Designing a minibinder against a Vibrio DUF4262 protein

The target is a DUF4262 domain-containing protein from Vibrio, and the sequence used here may cover just one domain of it. The site combines an exposed strand, which offers backbone hydrogen bonds, with nearby helices carrying hydrophobic side chains and several histidines.

Target sequence: MNTFESFLCELHDHIKPEDFLASLYGDIRRCIKSHGVFVLATPDFTYSIGHAYHDWPDIVINHPAHTTAHMIIMQLHHHWKEHGFALGRNDHVIQTKNGQKLPVFIEEIAHPEALVDEYTVQANNFYCSHPEYVKTAPRFVQVYFPDEKGMLPFEDGFNQVFAQPSLNELNNSKNEHLST

Starting binder, 72 residues: MERREVTVRSSEGNEYRVLIEKAGKFRRFTISSPEGELARFLGFGDKELLIFPSPNYDDEIREVYRKARALA

In silico complex, binder last:
């Protein structure tokens, strides 16, 4: 039983699972229609739902700072809508409230199917039940943001307080342990 | 499901309406201004999910959520 199925089982004692899902899917559809994207945060990470409608990858940011993550997702969404999707380093799109430009790094997640049970659970569930919102198979990118010095996680001197573990590397480590 | 509506003032002095809904471990906070819904926070036990219906979400709205959560 995956984490989401366990959550629904516990929820059943308080509200019907079908009523919860209907409300959640209604919110996802409304946000996609009104803003082009739905953003969902947990205590540990944030991700988008709705980019598969545009044939773009959805975004995952693996860090607790969900206010920063929301700002990055919304600004990348707006930029991709006007200029198209791109991978790699971007130094010019993300701007803080006080006008500071933030470098970000956009990395494709090689095995998005490995995320569906622990990270992108609600995205997978929504797309499986709403195929009209999927132009092609859903894809994800991980976006990394800098520390207080403007350094990205893979740069020398990066402040580990801002650690953003690579989802590609985490899945590889788990698979290696399981294959023994 | 229990429902309670409160008015929460931020440290910047702005007022927001917060609908607090509870059913056992499930909690939902819907934060709005006179112009519409700004954010929705969902919790189950110690887990939280955030829904951002407006591109204007920021740390002030997070402050409002934290204050409303303390009242619940």
């Amino acid at each position: 039983m995956n984490t989401f199925e366990s959550f629904l089982c516990e929820l059943h004692d308080h509200i019907k699972p079908e009523d919860f899902l209907a409300s959640l899917y209604g919110d996802i559809r409304r946000c996609i229609k009104s803003h082009g994207v739905f953003v969902l945060a947990t205590p540990d990470f944030t991700y988008s739902i709705g980019h598969a409608y545009h044939d773009w990858p959805d975004i995952v940011i693996n860090h607790p700072a969900h206010t920063t993550a929301h700002m990055i997702i919304m600004q990348l969404h707006h930029h991709w809508k006007e200029h198209g999707f791109a991978l790699g380093r971007n130094d010019h799109v993300i701007q803080t409230k006080n006008g500071q430009k933030l470098p970000v790094f956009i990395e494709e997640i090689a095995h998005p199917e490995a995320l569906v049970d622990e990270y992108t659970v609600q995205a997978n569930n929504f797309y499986c039940s709403h195929p009209e919102y999927v132009k092609t198979a859903p894809r994800f990118v991980q976006v990394y943001f800098p520390d207080e010095k403007g350094m990205l996680p893979f740069e020398d001197g990066f402040n580990q307080v801002f650690a953003q573990p690579s989802l590609n590397e985490l899945n590889n480590s788990k698979n290696e342990h399981l294959s023994t | 499901m229990e429902r309670r509506e409160v008015t929460v003032r931020s440290s910047e002095g702005n007022e927001y309406r917060v609908l607090i809904e509870k059913a056992g471990k499930f909690r939902r906070f819907t934060i709005s201004s006179p112009e519409g819904e700004l954010a929705r926070f969902l919790g189950f036990g110690d887990k939280e999910l955030l829904i951002f219906p407006s591109p204007n979400y920021d740390d002030e709205i997070r402050e409002v959520y934290r204050k409303a959560r303390a009242l619940a």

All structures and binding changes here are computed by a structure prediction model, with nothing measured.

At the start, the binder's fifth strand lies along the target's strand, with a backbone hydrogen bond from binder Leu50 to target Ala41. Binder Phe26 and Phe44 cover the area around target Leu11 and His14, and binder Arg40 forms a salt bridge with target Asp27. Binder Tyr57, Asp59 and Arg62 meet the helix bearing target His66, Thr67 and His70. Every substitution is in the binder, and each mutant is made from the running best and compared with it.

Mutant 1. Following Phe41Tyr/Phe52Ile, the complex shows improved predicted binding. On the binder's fourth strand, Phe41 has no consistent target contact, and Tyr41 only grazes target His66. On the fifth strand, Phe52 rests against target Val39, Ala41 and His70, whereas Ile52 lies against target Phe38. A beta-branched residue suits a strand and may help it settle beside the target's, but this pair alone cannot tell us which substitution matters. Both are carried forward.

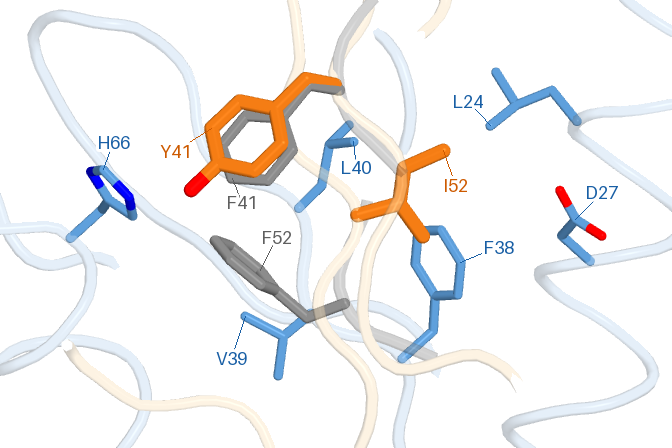
Phe41Tyr/Phe52Ile near target Phe38, Val39 and His66, with the old binder laid onto the new pose; in the close-ups, old side chains are gray, new ones orange and target residues blue. Here and below, any dashes link polar atoms that lie close in one sampled model; a bond that most other predictions lack is treated as absent in the text.

Mutant 2. When Tyr41Lys is modeled, the complex is greatly destabilized. Tyr41 makes only marginal contact with target His66, yet with lysine the model cannot place the binder reliably. So slight a contact does not explain the loss. Since both phenylalanine and tyrosine are accommodated, I suspect the ring supports the binder's own fold. Tyr41 stays.

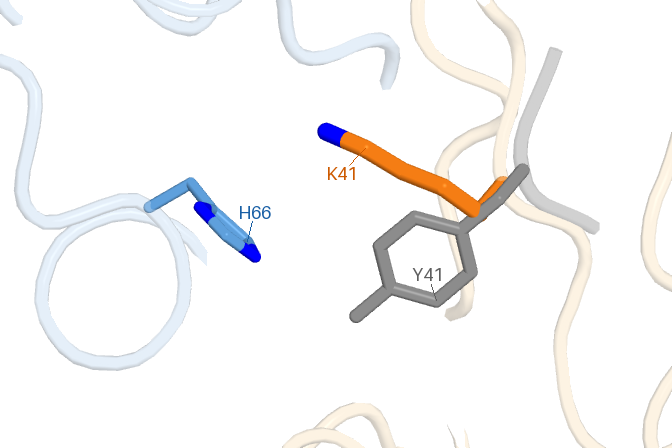
Tyr41Lys beside target His66, with the mutant laid onto the earlier design's pose.

Mutant 3. For Arg62Glu, predicted affinity is much higher than for the running best. Arg62, in the binder's helix, leans on target His66, and Glu62 hydrogen-bonds to it instead. Binder Asp59 also loses its packing against target Thr67. Histidine can donate a hydrogen bond and sometimes carries positive charge, so a long cation may be a poor neighbor. The gain could come from adding glutamate or from removing arginine. Glu62 joins the running best.

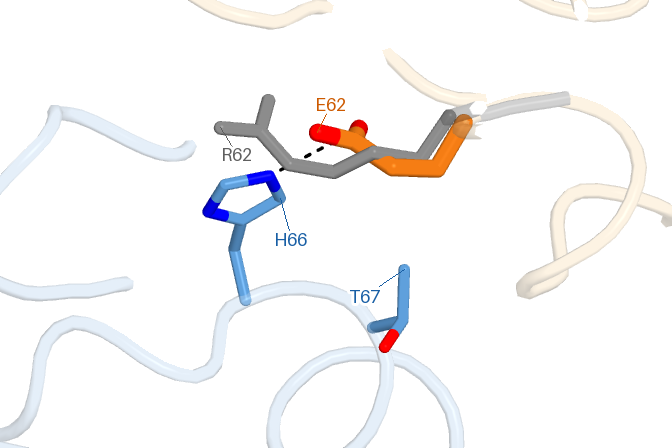
Arg62Glu next to target His66 and Thr67.

Mutant 4. I'd call Ile52Phe a predicted loser for binding the target. Restoring the ring trades contact with target Phe38 for packing against target Val39, Leu40, Ala41 and His70, plus a backbone hydrogen bond to Val39. However, the binder shifts, and the backbone bond to target Ala41 passes from binder Ile51 to Leu50. Perhaps the bulkier ring makes the strands meet less comfortably despite touching more residues. This reversal isolates a preference for Ile52, which is kept.

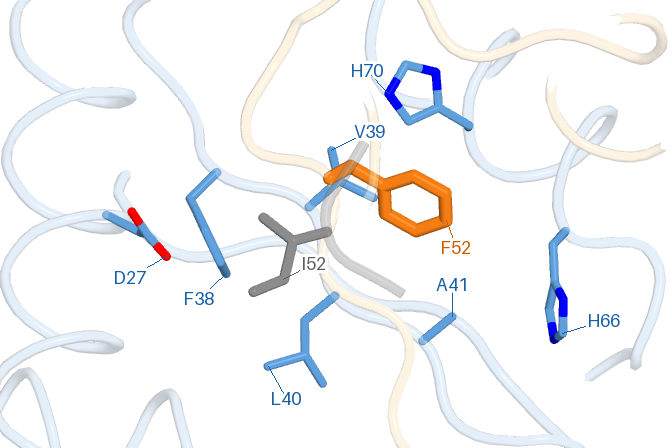
Ile52Phe among target Phe38, Val39, Leu40, Ala41 and His70.

Mutant 5. Ile52Pro sharply weakens predicted binding. Ile52 sits against target Phe38, while the proline version has no dependable docked arrangement. Proline lacks a backbone NH and fits poorly within a paired strand, so it probably disrupts backbone pairing that both isoleucine and phenylalanine allow. Ile52 remains.

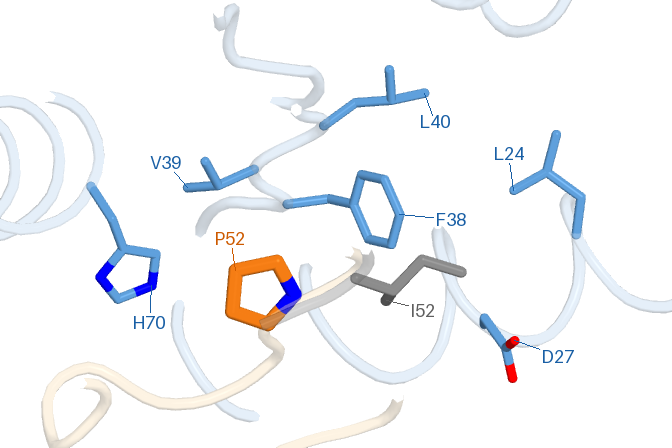
Ile52Pro near target Phe38, Val39 and Leu40.

Mutant 6. The modeled complex suggests that Leu42Ala/Tyr57His greatly loosens binding. Leu42, on the binder's fourth strand, covers target Phe20, which alanine hardly reaches. In the binder's loop, His57 keeps the tyrosine's contacts with target Thr67 and His70 but loses His66. The hydrogen bond from binder Glu62 to target His66 also goes, as does the salt bridge from binder Asp58 to target Lys97. Both side chains shrink, so reduced coverage at either patch could be responsible. Neither is kept.

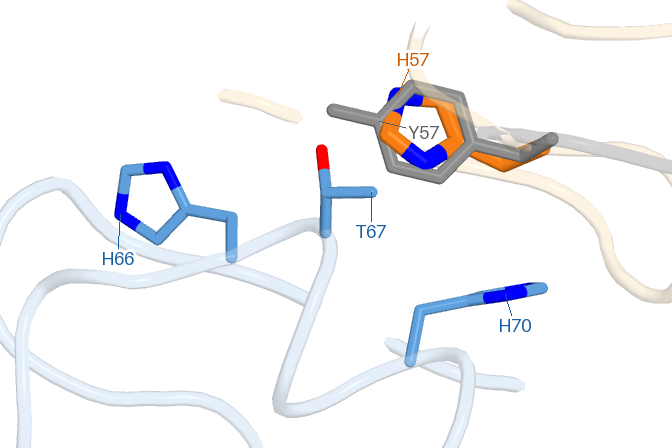
Tyr57His against target His66, Thr67 and His70.

Mutant 7. Following Pro53Asp/Ser54Tyr, the complex shows severely impaired predicted binding. Pro53, in the loop after the binder's fifth strand, nestles against target Val39 and His70, whereas aspartate only brushes target Cys31 and Val39. Position 54 keeps its backbone hydrogen bond to target His70, but binder Tyr57 and Glu62 lose their contacts with target His66. Replacing a rigid, nonpolar residue with a charged one may unsettle the loop, although the added tyrosine bulk could also be at fault. The running best is unchanged.

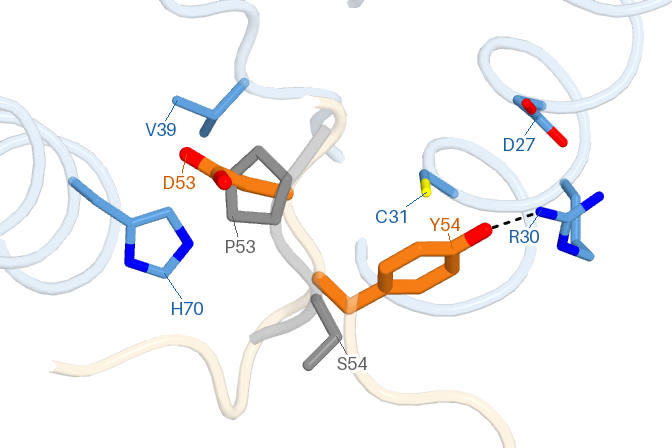
Pro53Asp/Ser54Tyr near target Cys31, Val39 and His70.

Mutant 8. When Gly24Leu is modeled, the stability of the complex is essentially unaffected. Glycine and leucine at this binder loop position both just skim target His14. The binder moves, gaining contacts with target Phe7 and Pro43 and losing the backbone bond from its Ile51 to target Ala41. The added side chain apparently finds no pocket to fill, and Gly24 stays.

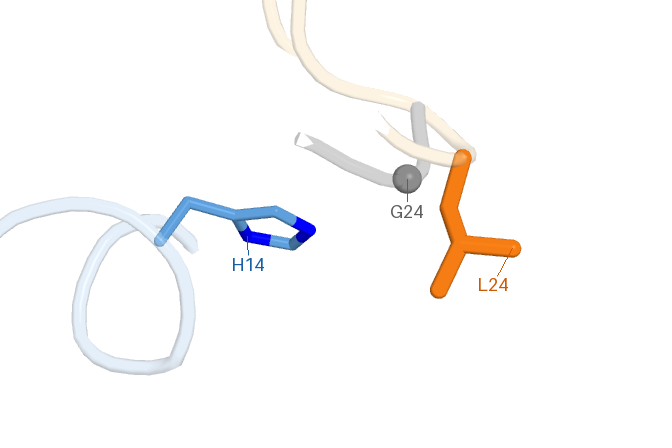
Gly24Leu beside target His14, with the old binder laid onto the new pose.

Mutant 9. For Glu62Ala, predicted affinity is similar to that of the running best. The hydrogen bond to target His66 disappears, and alanine makes only faint contact with target Thr67. Binder Tyr57 gains a backbone hydrogen bond to target His70, while binder Phe44 loses contact with target His14. Since alanine does about as well as glutamate, mutant 3 probably benefits mostly from losing arginine. Glu62 is retained.

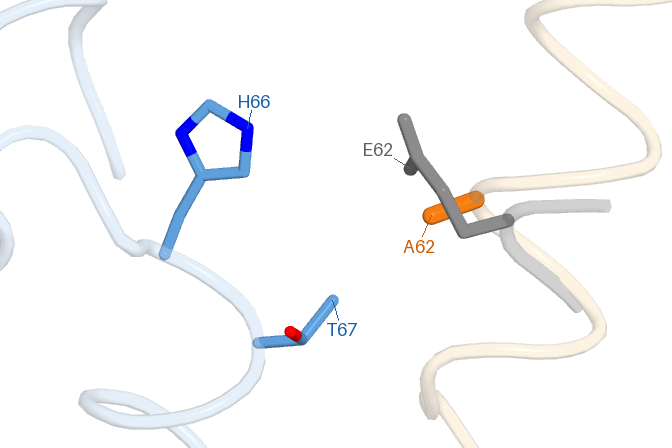
Glu62Ala next to target His66 and Thr67.

Mutant 10. I'd call Leu42Glu a predicted winner for binding the target. Glutamate lies against target Phe20 as leucine does, presumably using its methylene groups. Binder Phe26 gains contact with target His14, and binder Phe44 with target Phe7 and Leu11, while binder Leu50 and Ile51 give up some contacts with the target's strand. No new salt bridge appears, so the benefit may lie in better seating of those aromatic rings. Glu42 is carried forward.

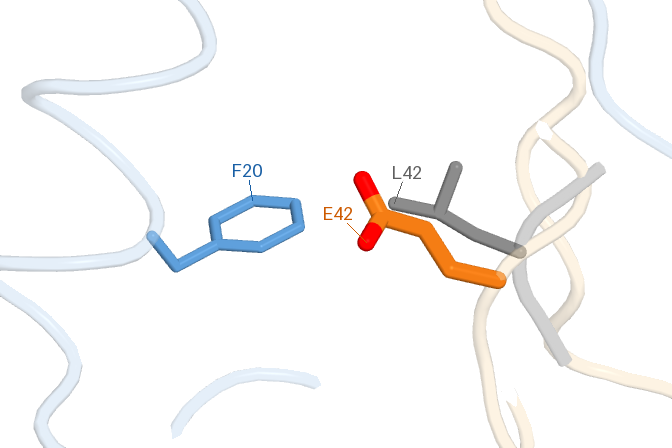
Leu42Glu against target Phe20.

Mutant 11. Phe26Met/Leu49Arg drastically weakens predicted binding. Phe26, on the binder's third strand, covers target Leu11, His14 and Ile15, and Leu49, on the fifth, touches target Phe7, Phe20 and Leu40. With both replaced, the model finds no convincing placement. Losing a flat ring and putting a charge among hydrophobic residues are both plausible causes, and they cannot be separated here. Both substitutions are dropped.

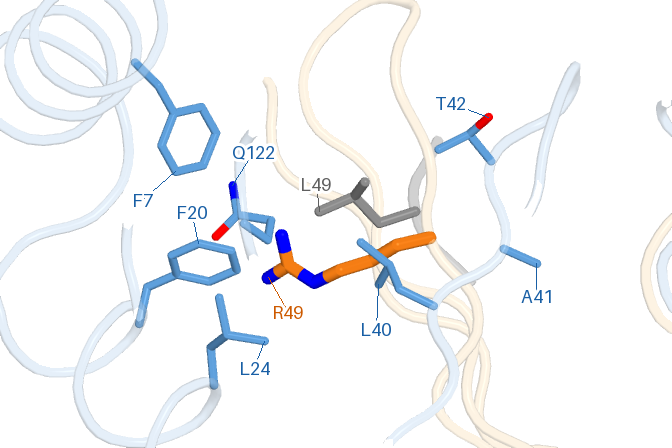
Leu49Arg near target Phe7, Phe20 and Leu40.

Mutant 12. The modeled complex suggests that Arg40Leu/Asp59Leu loosens binding substantially. Arg40, on the binder's fourth strand, pairs with target Asp27, while leucine makes no lasting contact. In the binder's helix, Leu59 still touches target Thr67 but cannot form the aspartate's hydrogen bond. The binder shifts, and its Ala23 loses a backbone bond to target His14. These polar contacts may help position the binder, though their individual worth is unresolved. Arg40 and Asp59 stay.

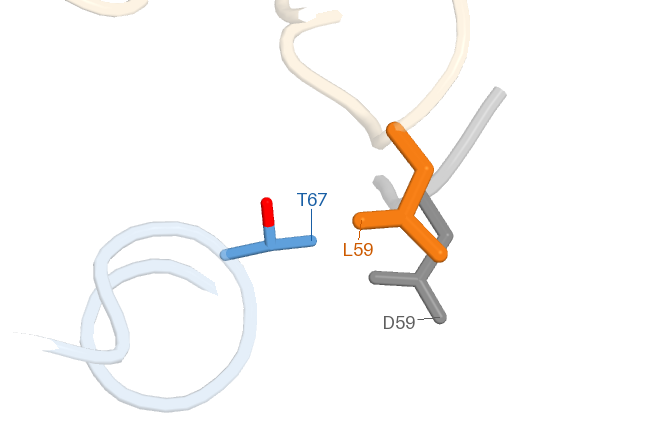
Asp59Leu beside target Thr67.

Mutant 13. Following Phe26Tyr/Tyr57Phe, the complex shows improved predicted binding. One ring gains a hydroxyl and the other loses one. Tyr26 still covers target Leu11, His14 and Ile15, and Phe57 still rests on target His66, Thr67 and His70. The unchanged contacts do not explain the improvement or show which substitution supplies it. Both enter the running best.

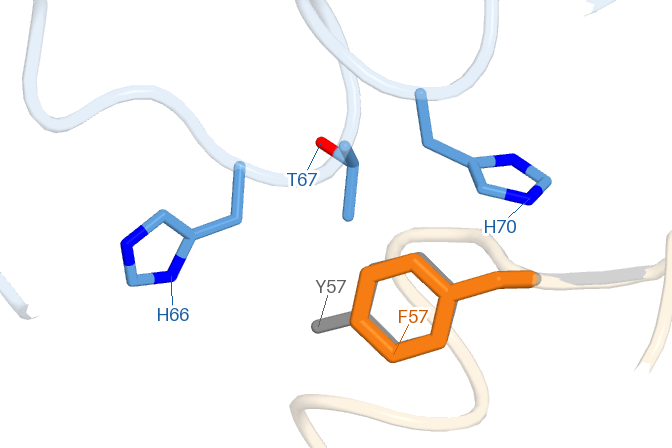
Tyr57Phe against target His66, Thr67 and His70.

Mutant 14. When Phe57Tyr is modeled, the complex is destabilized. Either ring touches target His66, Thr67 and His70, but with tyrosine, binder Phe44 loses target Leu11 and binder Leu49 loses target Phe7, while a few peripheral contacts appear. The hydroxyl may cost more to desolvate than it returns. This reversal supports keeping Phe57, while leaving the contribution of Tyr26 uncertain.

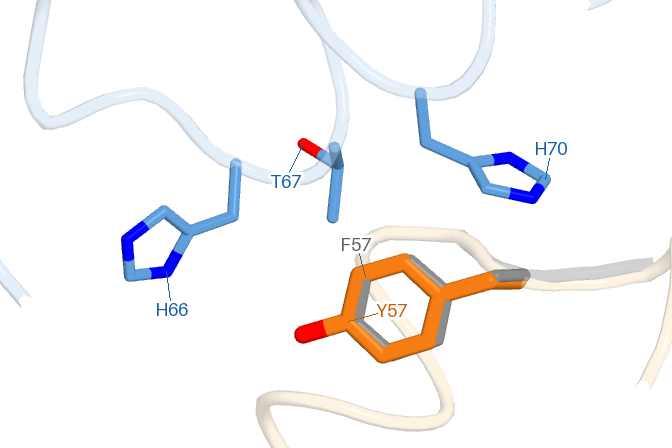
Phe57Tyr against target His66, Thr67 and His70.

Mutant 15. For Leu49Arg/Asp58Thr, predicted affinity is far lower than for the running best. Leu49 sits against target Phe7 and Phe20, whereas arginine only grazes target Phe4, Ala41 and Gln122. Binder Ile51 also loses contact with target Leu24. At loop position 58, both aspartate and threonine scarcely reach target Thr67. Arg49 is the likelier cause, given the lost packing and its presence in mutant 11, but it is never tested alone. Neither substitution is kept.

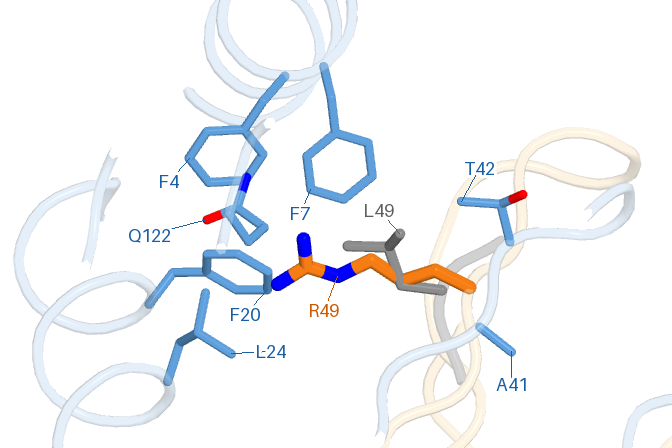
Leu49Arg near target Phe4, Phe7, Phe20, Ala41 and Gln122.

The best design overall is mutant 13, which carries Phe26Tyr/Phe41Tyr/Leu42Glu/Phe52Ile/Tyr57Phe/Arg62Glu. It is predicted to bind far better than the starting design, with a confidently modeled interface.

Final binder sequence: MERREVTVRSSEGNEYRVLIEKAGKYRRFTISSPEGELARYEGFGDKELLIIPSPNFDDEIEEVYRKARALA

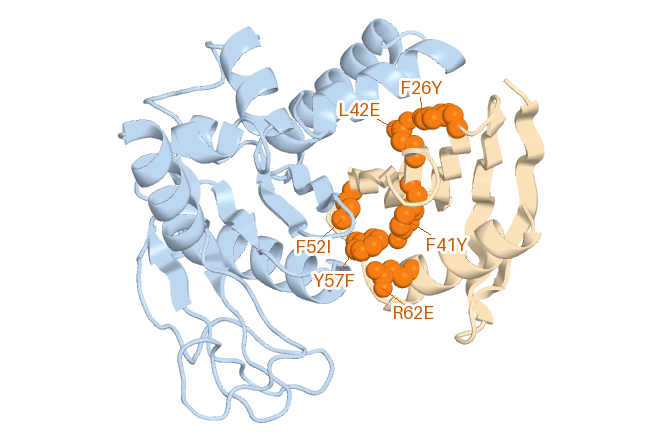
The whole final complex, with the target pale blue, the binder pale orange and the side chains that differ from the start shown as orange spheres.

For this target, the predictions favor a binder strand that pairs with the target's, with packing on either side. In the final model, binder Leu50 and Ile52 make backbone hydrogen bonds to target Ala41 and Val39, and binder Ile51 contacts target Leu24 and Phe38. Position 52 does better with isoleucine than phenylalanine, and much worse with proline.

Around target Phe7, Leu11, His14, Ile15 and Phe20, the favored designs have aromatic rings at binder positions 26 and 44 and leucine at 49. Position 42 appears to need enough length to reach target Phe20, with glutamate preferred to leucine. Against target His66, Thr67 and His70, the predictions favor phenylalanine at binder position 57 and glutamate or alanine over arginine at 62. They also retain the polar links from binder Arg40 to target Asp27 and from binder Asp59 to target Thr67.

The clearest things to avoid in the binder, by these predictions, are lysine in place of the ring at 41, proline at 52 and arginine at 62. On the less certain evidence of paired substitutions, I would also avoid arginine at 49, shrinking 42 and 57, replacing Pro53 and Ser54, and making 40 and 59 hydrophobic.